# Mutating a nanobody against nucleoside diphosphate kinase regulator

The target was the nucleoside diphosphate kinase regulator of Gammaproteobacteria.

Target sequence: MPFPRSVLLGQQDLNRIEALLRRSKADDYRQLFDELDAATVMPDHLLPRDVVVMNSRVTFVDLDTGFESAVKLVYPDEAGAAAGNVSILAPVGAALLGLRVGESIEWPLPGGGRRRLEVVSQERQ

Starting nanobody, numbered sequentially along its chain: QLQLVESGGGLVQAGGSMRLSCAASRNVDIENWGWHRQAPGKQRELVAKIKDTITDYADSVKGRFTISRDNTKNTVYLQMNSLKVEDTAVYYCAAEPAGTTDVYWGQGTQVTVSS

Backbone model:
């Protein structure tokens, strides 16, 4: 099943996430590796302000349920620090990185069907 | 793993009322609750949702259905009044725990409205 379309990524986030993945079991994070390889990378100052970056607080809507929720996208060592922190290594964290406000992402569910989320807003921390 | 248990469905005559309940199996902070339904041969559709005190309803049920929640029981309700034959469907509850993107679904409960 296809992973999200190419996303936008700042150089600093790319460097930090790649370093993290070199210290991790590659088999566990193949989809994130592939996403990074496909990303459009640019200097941080050129990255559009509505792009989800590391440490963004992301508000999203589930396009099937209409539910609106928010998470903060963090590195793994911060994932347990507060409710609502989501690790970049978790599937949803990887899916949100690099999306722009108004963009959506789909992925398959166990047992069939697809899950769809749309980014409503994001605030950088 | 969170499980949702629906109750309250059954057979009712048109014009009647029915109340559905859905309880979460654990004491978990639920941010979003919803009720969906699927009639035979149709796609599943949103009926009602609630986040905190903010509610939203499908146009076809506005004024007749009311969603509510009891956080002390981790339970969501759907009060269905002035039932119509077209309300016949399997009703599913959905819940999204706070701080996650996970959505859990109940097994569904049949509501049948006879003329």
């Amino acid at each position: 099943m296809p992973f999200p379309r190419s996303v936008l990524l700042g150089q600093q986030d790319l460097n930090r996430i790649e370093a993290l993945l070199r210290r991790s079991k590659a088999d566990d994070y193949r989809q994130l590796f592939d996403e990074l390889d496909a990303a459009t990378v640019m200097p941080d100052h050129l990255l559009p302000r509505d792009v989800v970056v590391m440490n963004s607080r992301v508000t999203f809507v589930d396009l099937d349920t209409g539910f609106e929720s928010a998470v903060k996208l963090v590195y793994p060592d911060e994932a347990g620090a507060a409710a609502g922190n989501v690790s970049i290594l978790a599937p949803v964290g990887a899916a949100l990185l690099g999306l722009r406000v108004g963009e959506s992402i789909e992925w398959p569910l166990p047992g069939g069907g697809r899950r769809r989320l749309e980014v409503v807003s994001q605030e950088r921390q | 793993q969170l499980q949702l248990v629906e109750s309250g469905g059954g057979l009712v005559q048109a014009g009647g009322s029915m109340r559905l309940s859905c309880a979460a199996s654990r004491n978990v902070d639920i941010e979003n609750w919803g009720w969906h339904r699927q009639a035979p041969g149709k796609q599943r559709e949103l009926v009602a949702k609630i986040k905190d005190t903010i509610t939203d309803y499908a146009d076809s049920v506005k004024g007749r259905f009311t969603i509510s929640r009891d956080n002390t029981k981790n339970t969501v309700y759907l009060q269905m009044n002035s039932l119509k034959v077209e309300d016949t469907a399997v009703y599913y509850c959905a819940a999204e725990p706070a701080g996650t993107t996970d959505v859990y679904w109940g097994q569904g409960t049949q509501v049948t409205v006879s003329s």

All structures and binding outcomes here were predicted by modeling, not measured.

## 1. Threonine 101 to lysine

Following mutation of the binder's threonine 101 to lysine, the complex showed greatly impaired predicted binding. Thr101, in the CDR3 loop, had rested against the target's Phe60 and Val92, with a backbone hydrogen bond to target Arg115. The mutant could not be placed reliably, so its contacts were unknown, but a charge was plausibly unwelcome on this nonpolar patch. The starting design remained the running best.

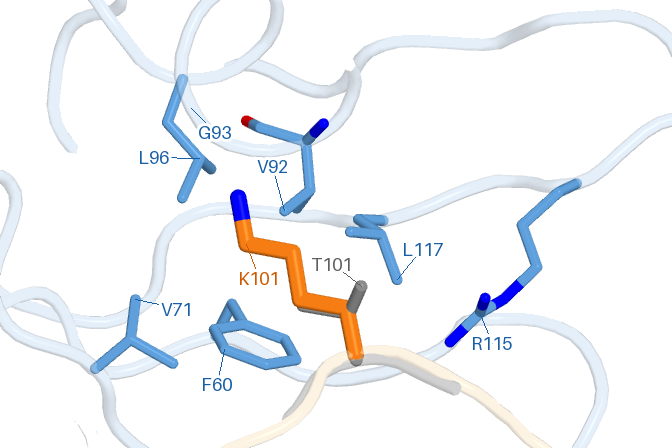
Threonine 101 (gray) to lysine (orange), overlaid on the earlier pose, with target residues including Phe60, Val92 and Arg115 in blue. Dashes in these pictures mark polar contacts in a single prediction; a bond that most other predictions lack is treated as absent in the text.

## 2. Asparagine 32 to histidine

Changing asparagine 32 to histidine in the binder sharply lowered its predicted affinity. In CDR1, Asn32 had lain against target Phe67 and hydrogen-bonded to Ser69 and the backbone of Glu68. No dependable arrangement emerged for the mutant. In this sequence context, an imidazole ring may have failed to reproduce the amide's bonds to the target strand.

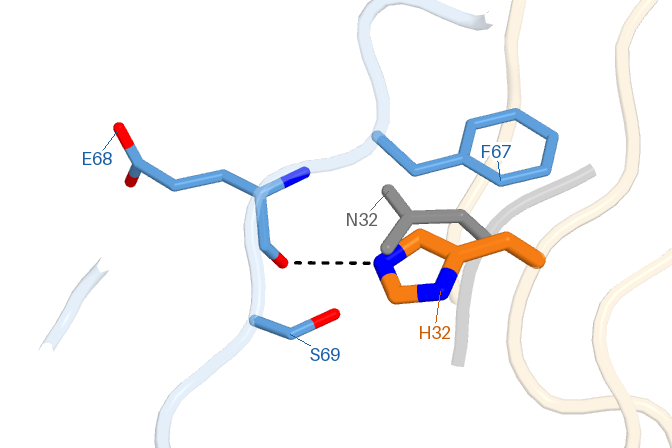
Asparagine 32 to histidine, beside target Phe67, Glu68 and Ser69.

## 3. Glycine 99 to methionine

For glycine 99 to methionine, the predicted outcome was a large loss of affinity. The binder's Gly99, in CDR3, had only grazed target Ala70, Val71 and Gly84, and the mutant's position on the target was uncertain. Glycine permits backbone angles that other residues resist, so methionine might have reshaped the loop.

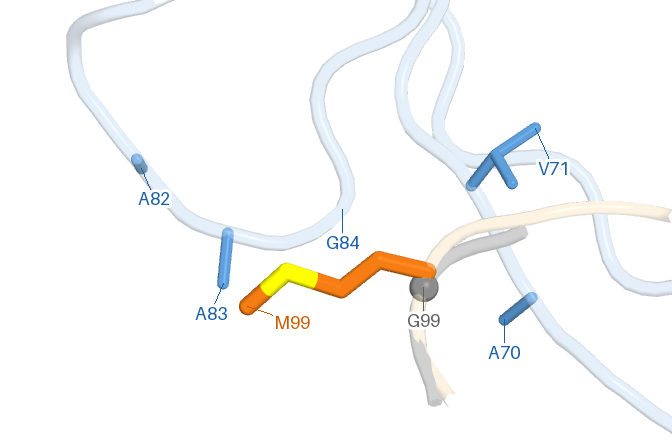
Glycine 99 to methionine, overlaid on the earlier pose near target Ala70, Val71 and Gly84.

## 4. Glutamate 31 to isoleucine and alanine 94 to glycine

The predicted effect of glutamate 31 to isoleucine with alanine 94 to glycine, judged against the running best, was a large reduction in binding. The binder's Glu31, in CDR1, had brushed target Glu68 and Ser69, while Ala94, in CDR3, had pressed against target Phe67. Removing that methyl group could have loosened the fit, but the candidate gave no trustworthy complex, and neither mutation was tested alone.

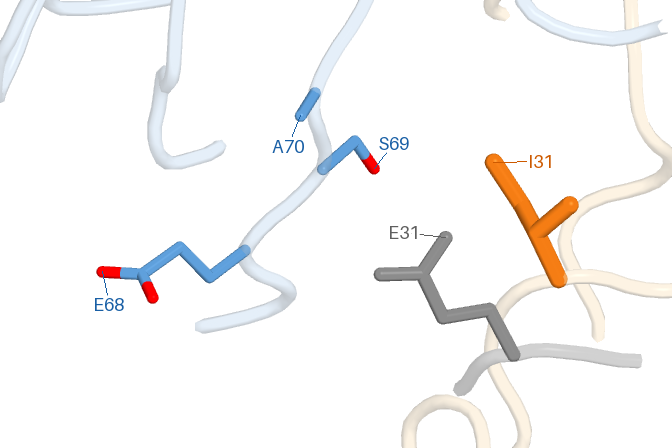
Glutamate 31 to isoleucine, near target Glu68, Ser69 and Ala70.

## 5. Glycine 99 to alanine

The glycine 99 to alanine variant was predicted to bind far worse. The glycine's faint contacts with target Ala70, Val71 and Gly84 offered little to lose, and the new ones could not be established. Because even a methyl group was costly, loop conformation seemed a likelier explanation than side-chain length.

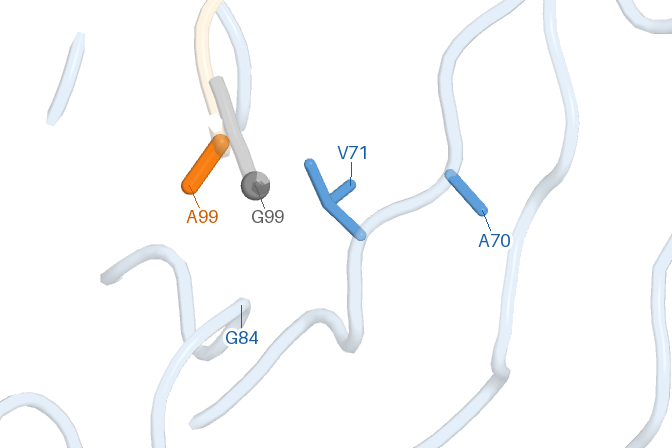
Glycine 99 to alanine, beside target Ala70, Val71 and Gly84.

## 6. Alanine 95 to isoleucine

Carrying alanine 95 to isoleucine, the modeled complex appeared much less stable than the running best. The binder's Ala95 had made only glancing contact with target Phe67, but its CDR3 neighbors Ala94 and Glu96 both leaned on that ring. A bulky, branched side chain may have disturbed them, although the model was too uncertain to show this.

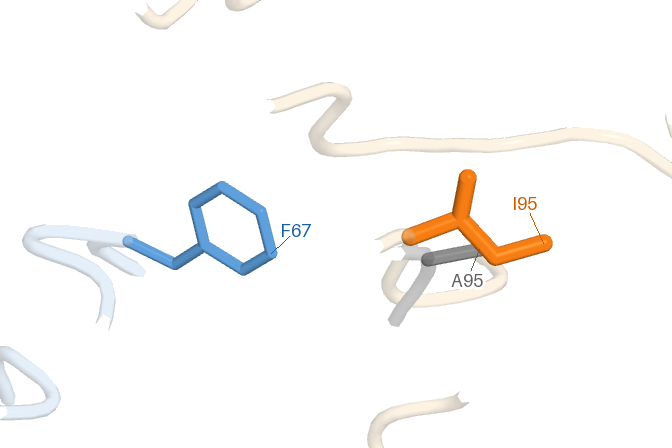
Alanine 95 to isoleucine, with target Phe67.

## 7. Lysine 49 to arginine and aspartate 102 to asparagine

Following lysine 49 to arginine and aspartate 102 to asparagine, the complex showed severely impaired predicted binding. In CDR2, Lys49 had sat against target Gly66 and hydrogen-bonded to its backbone; in CDR3, Asp102 had skimmed target Arg115. Arginine kept the positive charge in a broader group, and asparagine removed a negative charge near Arg115. Either might have mattered, and no reliable structure distinguished them.

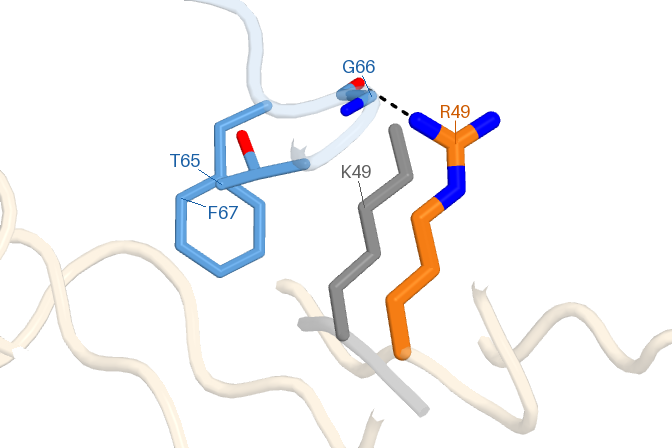
Lysine 49 to arginine, beside target Thr65, Gly66 and Phe67.

## 8. Glutamate 31 to aspartate and glycine 99 to alanine

Introducing glutamate 31 to aspartate and glycine 99 to alanine lowered the binder's predicted affinity. Both original residues had lain at the fringe of the interface, and the candidate's binding geometry was unresolved. The loss was smaller than with Ala99 alone, suggesting that the shorter acid partly compensated, though the contacts did not explain how.

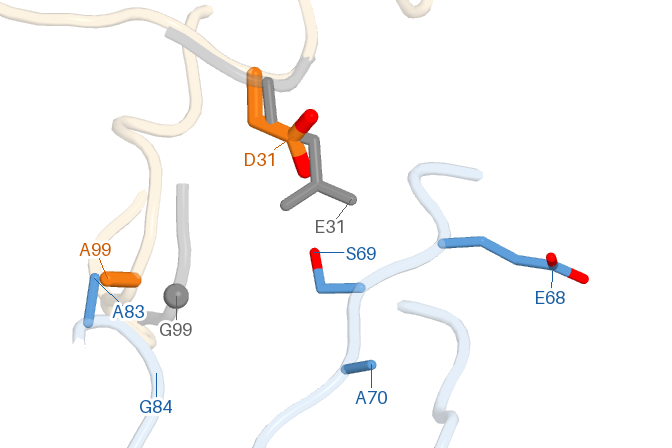
Glutamate 31 to aspartate and glycine 99 to alanine, near target Glu68, Ser69, Ala70 and Gly84.

## 9. Glycine 99 to lysine and threonine 101 to asparagine

For glycine 99 to lysine with threonine 101 to asparagine, the prediction was a steep loss of affinity. The new contacts could not be assigned. The pair removed both the flexible CDR3 glycine and the threonine that had met target Phe60 and Val92. A polar amide probably suited that surface poorly, but its share of the loss was unknown.

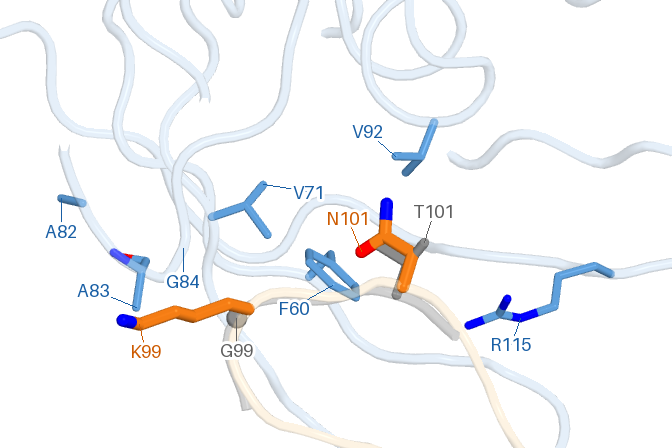
Glycine 99 to lysine and threonine 101 to asparagine, overlaid on the earlier pose near target Phe60, Val71, Gly84 and Val92.

## 10. Lysine 49 to leucine and glycine 99 to tyrosine

The computed effect of lysine 49 to leucine with glycine 99 to tyrosine was a reduction in binding. Leucine's side chain could not donate lysine's hydrogen bond to the backbone of target Gly66, and tyrosine may have constrained CDR3. With no credible placement of the candidate, both remained conjectures. The starting design was still the running best.

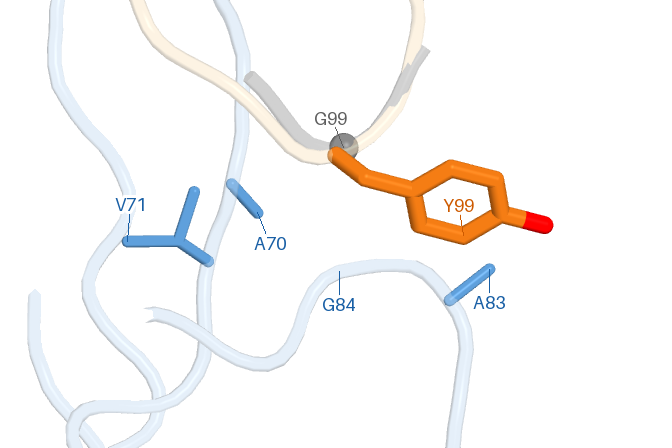
Glycine 99 to tyrosine, overlaid on the earlier pose near target Ala70, Val71, Ala83 and Gly84.

## 11. Asparagine 32 to histidine and threonine 101 to phenylalanine

The variant combining asparagine 32 to histidine with threonine 101 to phenylalanine was predicted to bind far better. It became the running best, and both mutations were carried forward.

The binder's His32 kept the contact with target Phe67 and the hydrogen bond to the Glu68 backbone, but rested against Ser69 instead of bonding to it. Binder Phe101 retained the backbone hydrogen bond to target Arg115 and lay against Ser69, Val71 and Gly84, whereas threonine had met Phe60 and Val92.

Elsewhere in the binder, framework His36 gained a hydrogen bond to the backbone of target Thr65. Lys49 shifted its packing from target Gly66 to Phe67, Val103 exchanged target Phe67 for Arg115, and Lys51 lost its bond to the target's Glu68 backbone.

Since His32 alone had been damaging, the gain appeared to depend on Phe101, whose ring could cover more nonpolar surface. Phe101 was not tested alone, however, so the two may have cooperated.

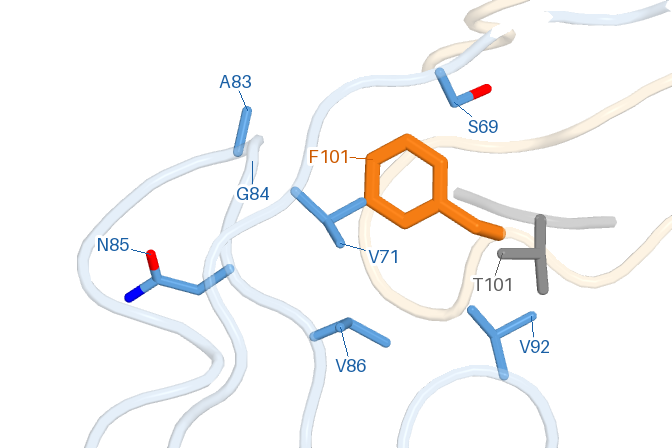
Threonine 101 to phenylalanine, among target Ser69, Val71, Gly84, Val86 and Val92.

## 12. Glycine 99 to lysine and threonine 100 to glycine

Carrying glycine 99 to lysine and threonine 100 to glycine, the modeled complex appeared far less stable than the running best. In CDR3, Gly99 had grazed target Ala83, Asn85 and Val86, and Thr100 had grazed target Val86 and Val92. Neither replacement held a consistent contact. Binder Phe101 left target Ser69 and Gly84 and gained Val92, binder Asp102 reached target Pro110, and binder Val103 lost target Thr65. The pair seemed to act indirectly, by displacing neighboring residues.

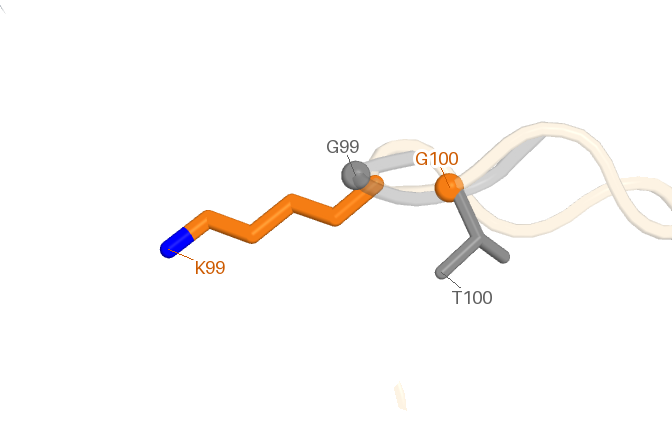
Glycine 99 to lysine and threonine 100 to glycine, with the old binder overlaid on the new pose and no target residue close enough to draw.

## 13. Alanine 94 to serine and aspartate 102 to glycine

Following alanine 94 to serine and aspartate 102 to glycine, predicted binding was greatly impaired. The binder's Ala94 had abutted target Phe67, while its Asp102 had lightly touched target Pro91, Val92 and Arg115. The candidate could not be positioned with confidence. A hydroxyl beside the aromatic ring, a slacker CDR3, or both could have been responsible.

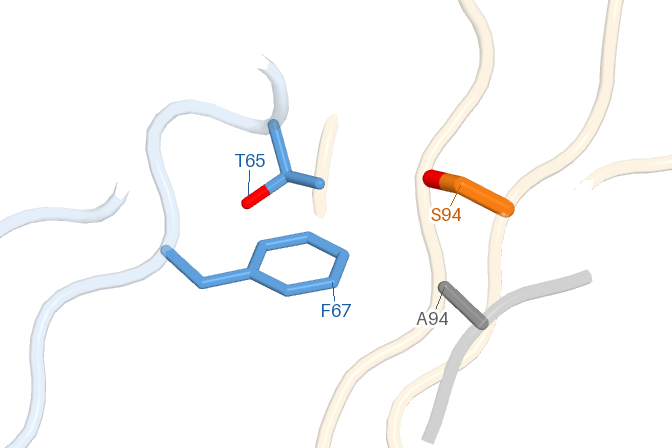
Alanine 94 to serine, near target Thr65 and Phe67.

## 14. Threonine 100 to isoleucine

Introducing threonine 100 to isoleucine sharply lowered the binder's predicted affinity. Threonine had brushed target Val86 and Val92, and isoleucine brushed only Val92. So small a difference did not explain the loss. Threonine's hydroxyl may have helped to organize CDR3, and the more hydrophobic replacement gained no packing in return.

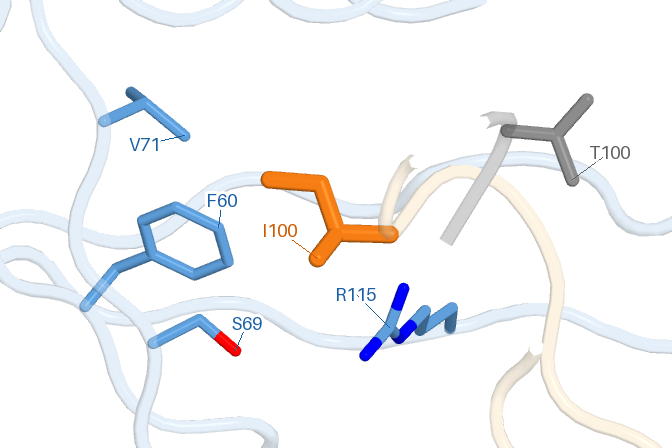
Threonine 100 to isoleucine, with the old binder overlaid on the new pose near target Phe60, Ser69, Val71 and Arg115.

## 15. Proline 97 to glutamate

For proline 97 to glutamate, the predicted outcome was a gain of affinity. Neither residue at this CDR3 position made a lasting contact with the target, so the contacts offered no explanation. Releasing proline's backbone constraint might have let the loop settle more favorably. Glu97 joined His32 and Phe101 in the running best.

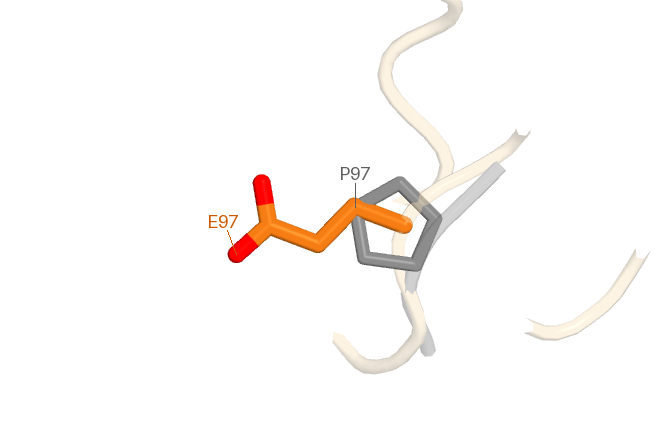
Proline 97 to glutamate, with no target residue near enough to draw.

## 16. Histidine 32 to asparagine and glutamate 96 to glutamine

Judged against the running best, the predicted effect of histidine 32 to asparagine with glutamate 96 to glutamine was a reduction in binding. Both binder positions stayed against target Phe67, and Gln96, in CDR3, preserved the hydrogen bond to target Ser69. Binder Glu31 gained a hydrogen bond to that serine, while Phe101 lost contact with target Gly84. Losing the histidine ring or the glutamate charge may have altered the fit, but their effects could not be separated.

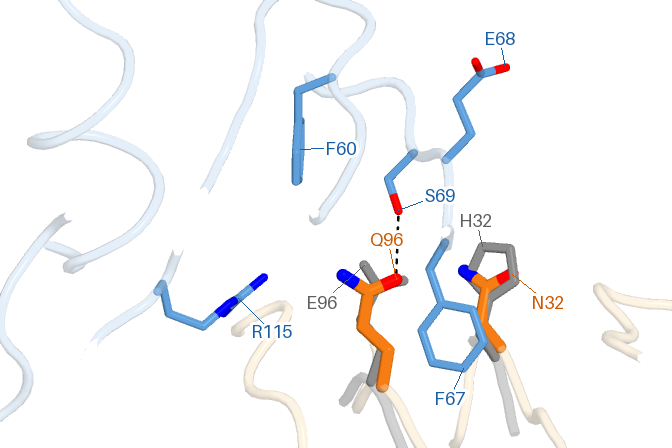
Histidine 32 to asparagine and glutamate 96 to glutamine, near target Phe67, Glu68, Ser69 and Arg115.

## 17. Phenylalanine 101 to asparagine and aspartate 102 to glycine

The variant with phenylalanine 101 to asparagine and aspartate 102 to glycine was expected to bind far worse. In the running best, Phe101 covered target Ser69, Val71, Gly84, Val86 and Val92 and made a backbone hydrogen bond to Arg115, while binder Asp102 only skimmed target Pro91 and Arg115. Neither replacement maintained any contact. Loss of the ring was the likelier cause, although glycine may have contributed.

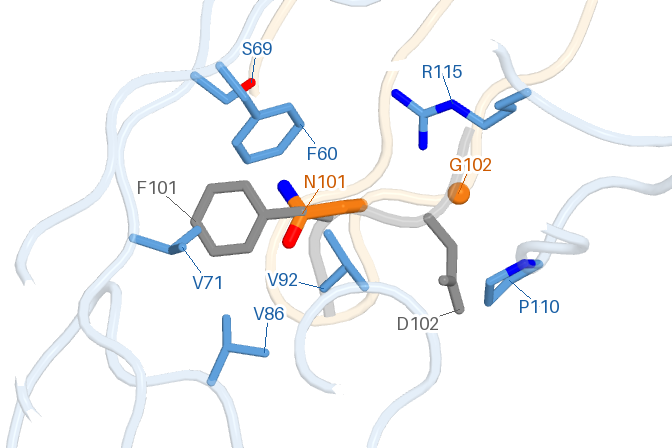
Phenylalanine 101 to asparagine and aspartate 102 to glycine, near target Ser69, Val71, Val86, Val92 and Arg115.

## The final design and the target's preferences

Candidate 15 was the overall best, with far better predicted binding than the start. It carried asparagine 32 to histidine, proline 97 to glutamate and threonine 101 to phenylalanine, and its interface was modeled with confidence.

Final sequence: QLQLVESGGGLVQAGGSMRLSCAASRNVDIEHWGWHRQAPGKQRELVAKIKDTITDYADSVKGRFTISRDNTKNTVYLQMNSLKVEDTAVYYCAAEEAGTFDVYWGQGTQVTVSS

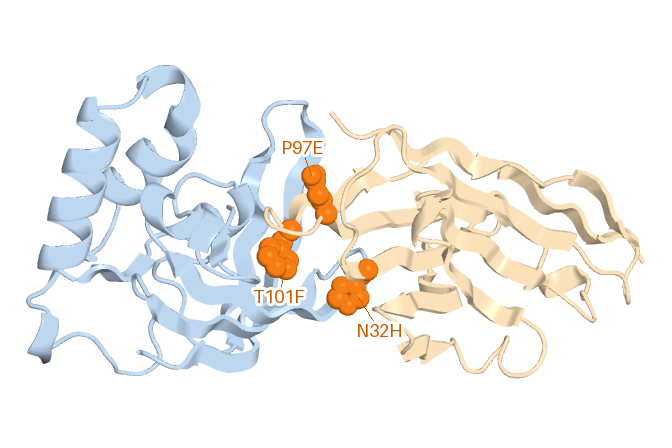
The whole final complex, with the target pale blue, the binder pale orange and the mutated side chains as orange spheres.

The predictions favored a binder that surrounded target Phe67 with His32, Lys49, a small nonpolar Ala94 and Glu96. Polar side chains secured that stretch of the target through hydrogen bonds, from His36 to the Thr65 backbone, Lys49 to the Gly66 backbone and Glu96 to Ser69. The binder's hydrophobic Val103 and Trp105 both covered target Thr65, and reached Arg115 and Asp64, respectively.

They also favored an aromatic ring at binder position 101, paired with His32 and spread over target Val71, Val86 and Val92, in a loop containing Glu97, Gly99 and Thr100. They disfavored lysine at 101, isoleucine at 95 or 100, and every tested candidate that replaced Gly99, even though positions 95, 99 and 100 hardly met the target. Asparagine at 101 and mutations at 31, 49, 94, 96 and 102 appeared only in unfavorable pairs, so the case for avoiding each was less certain.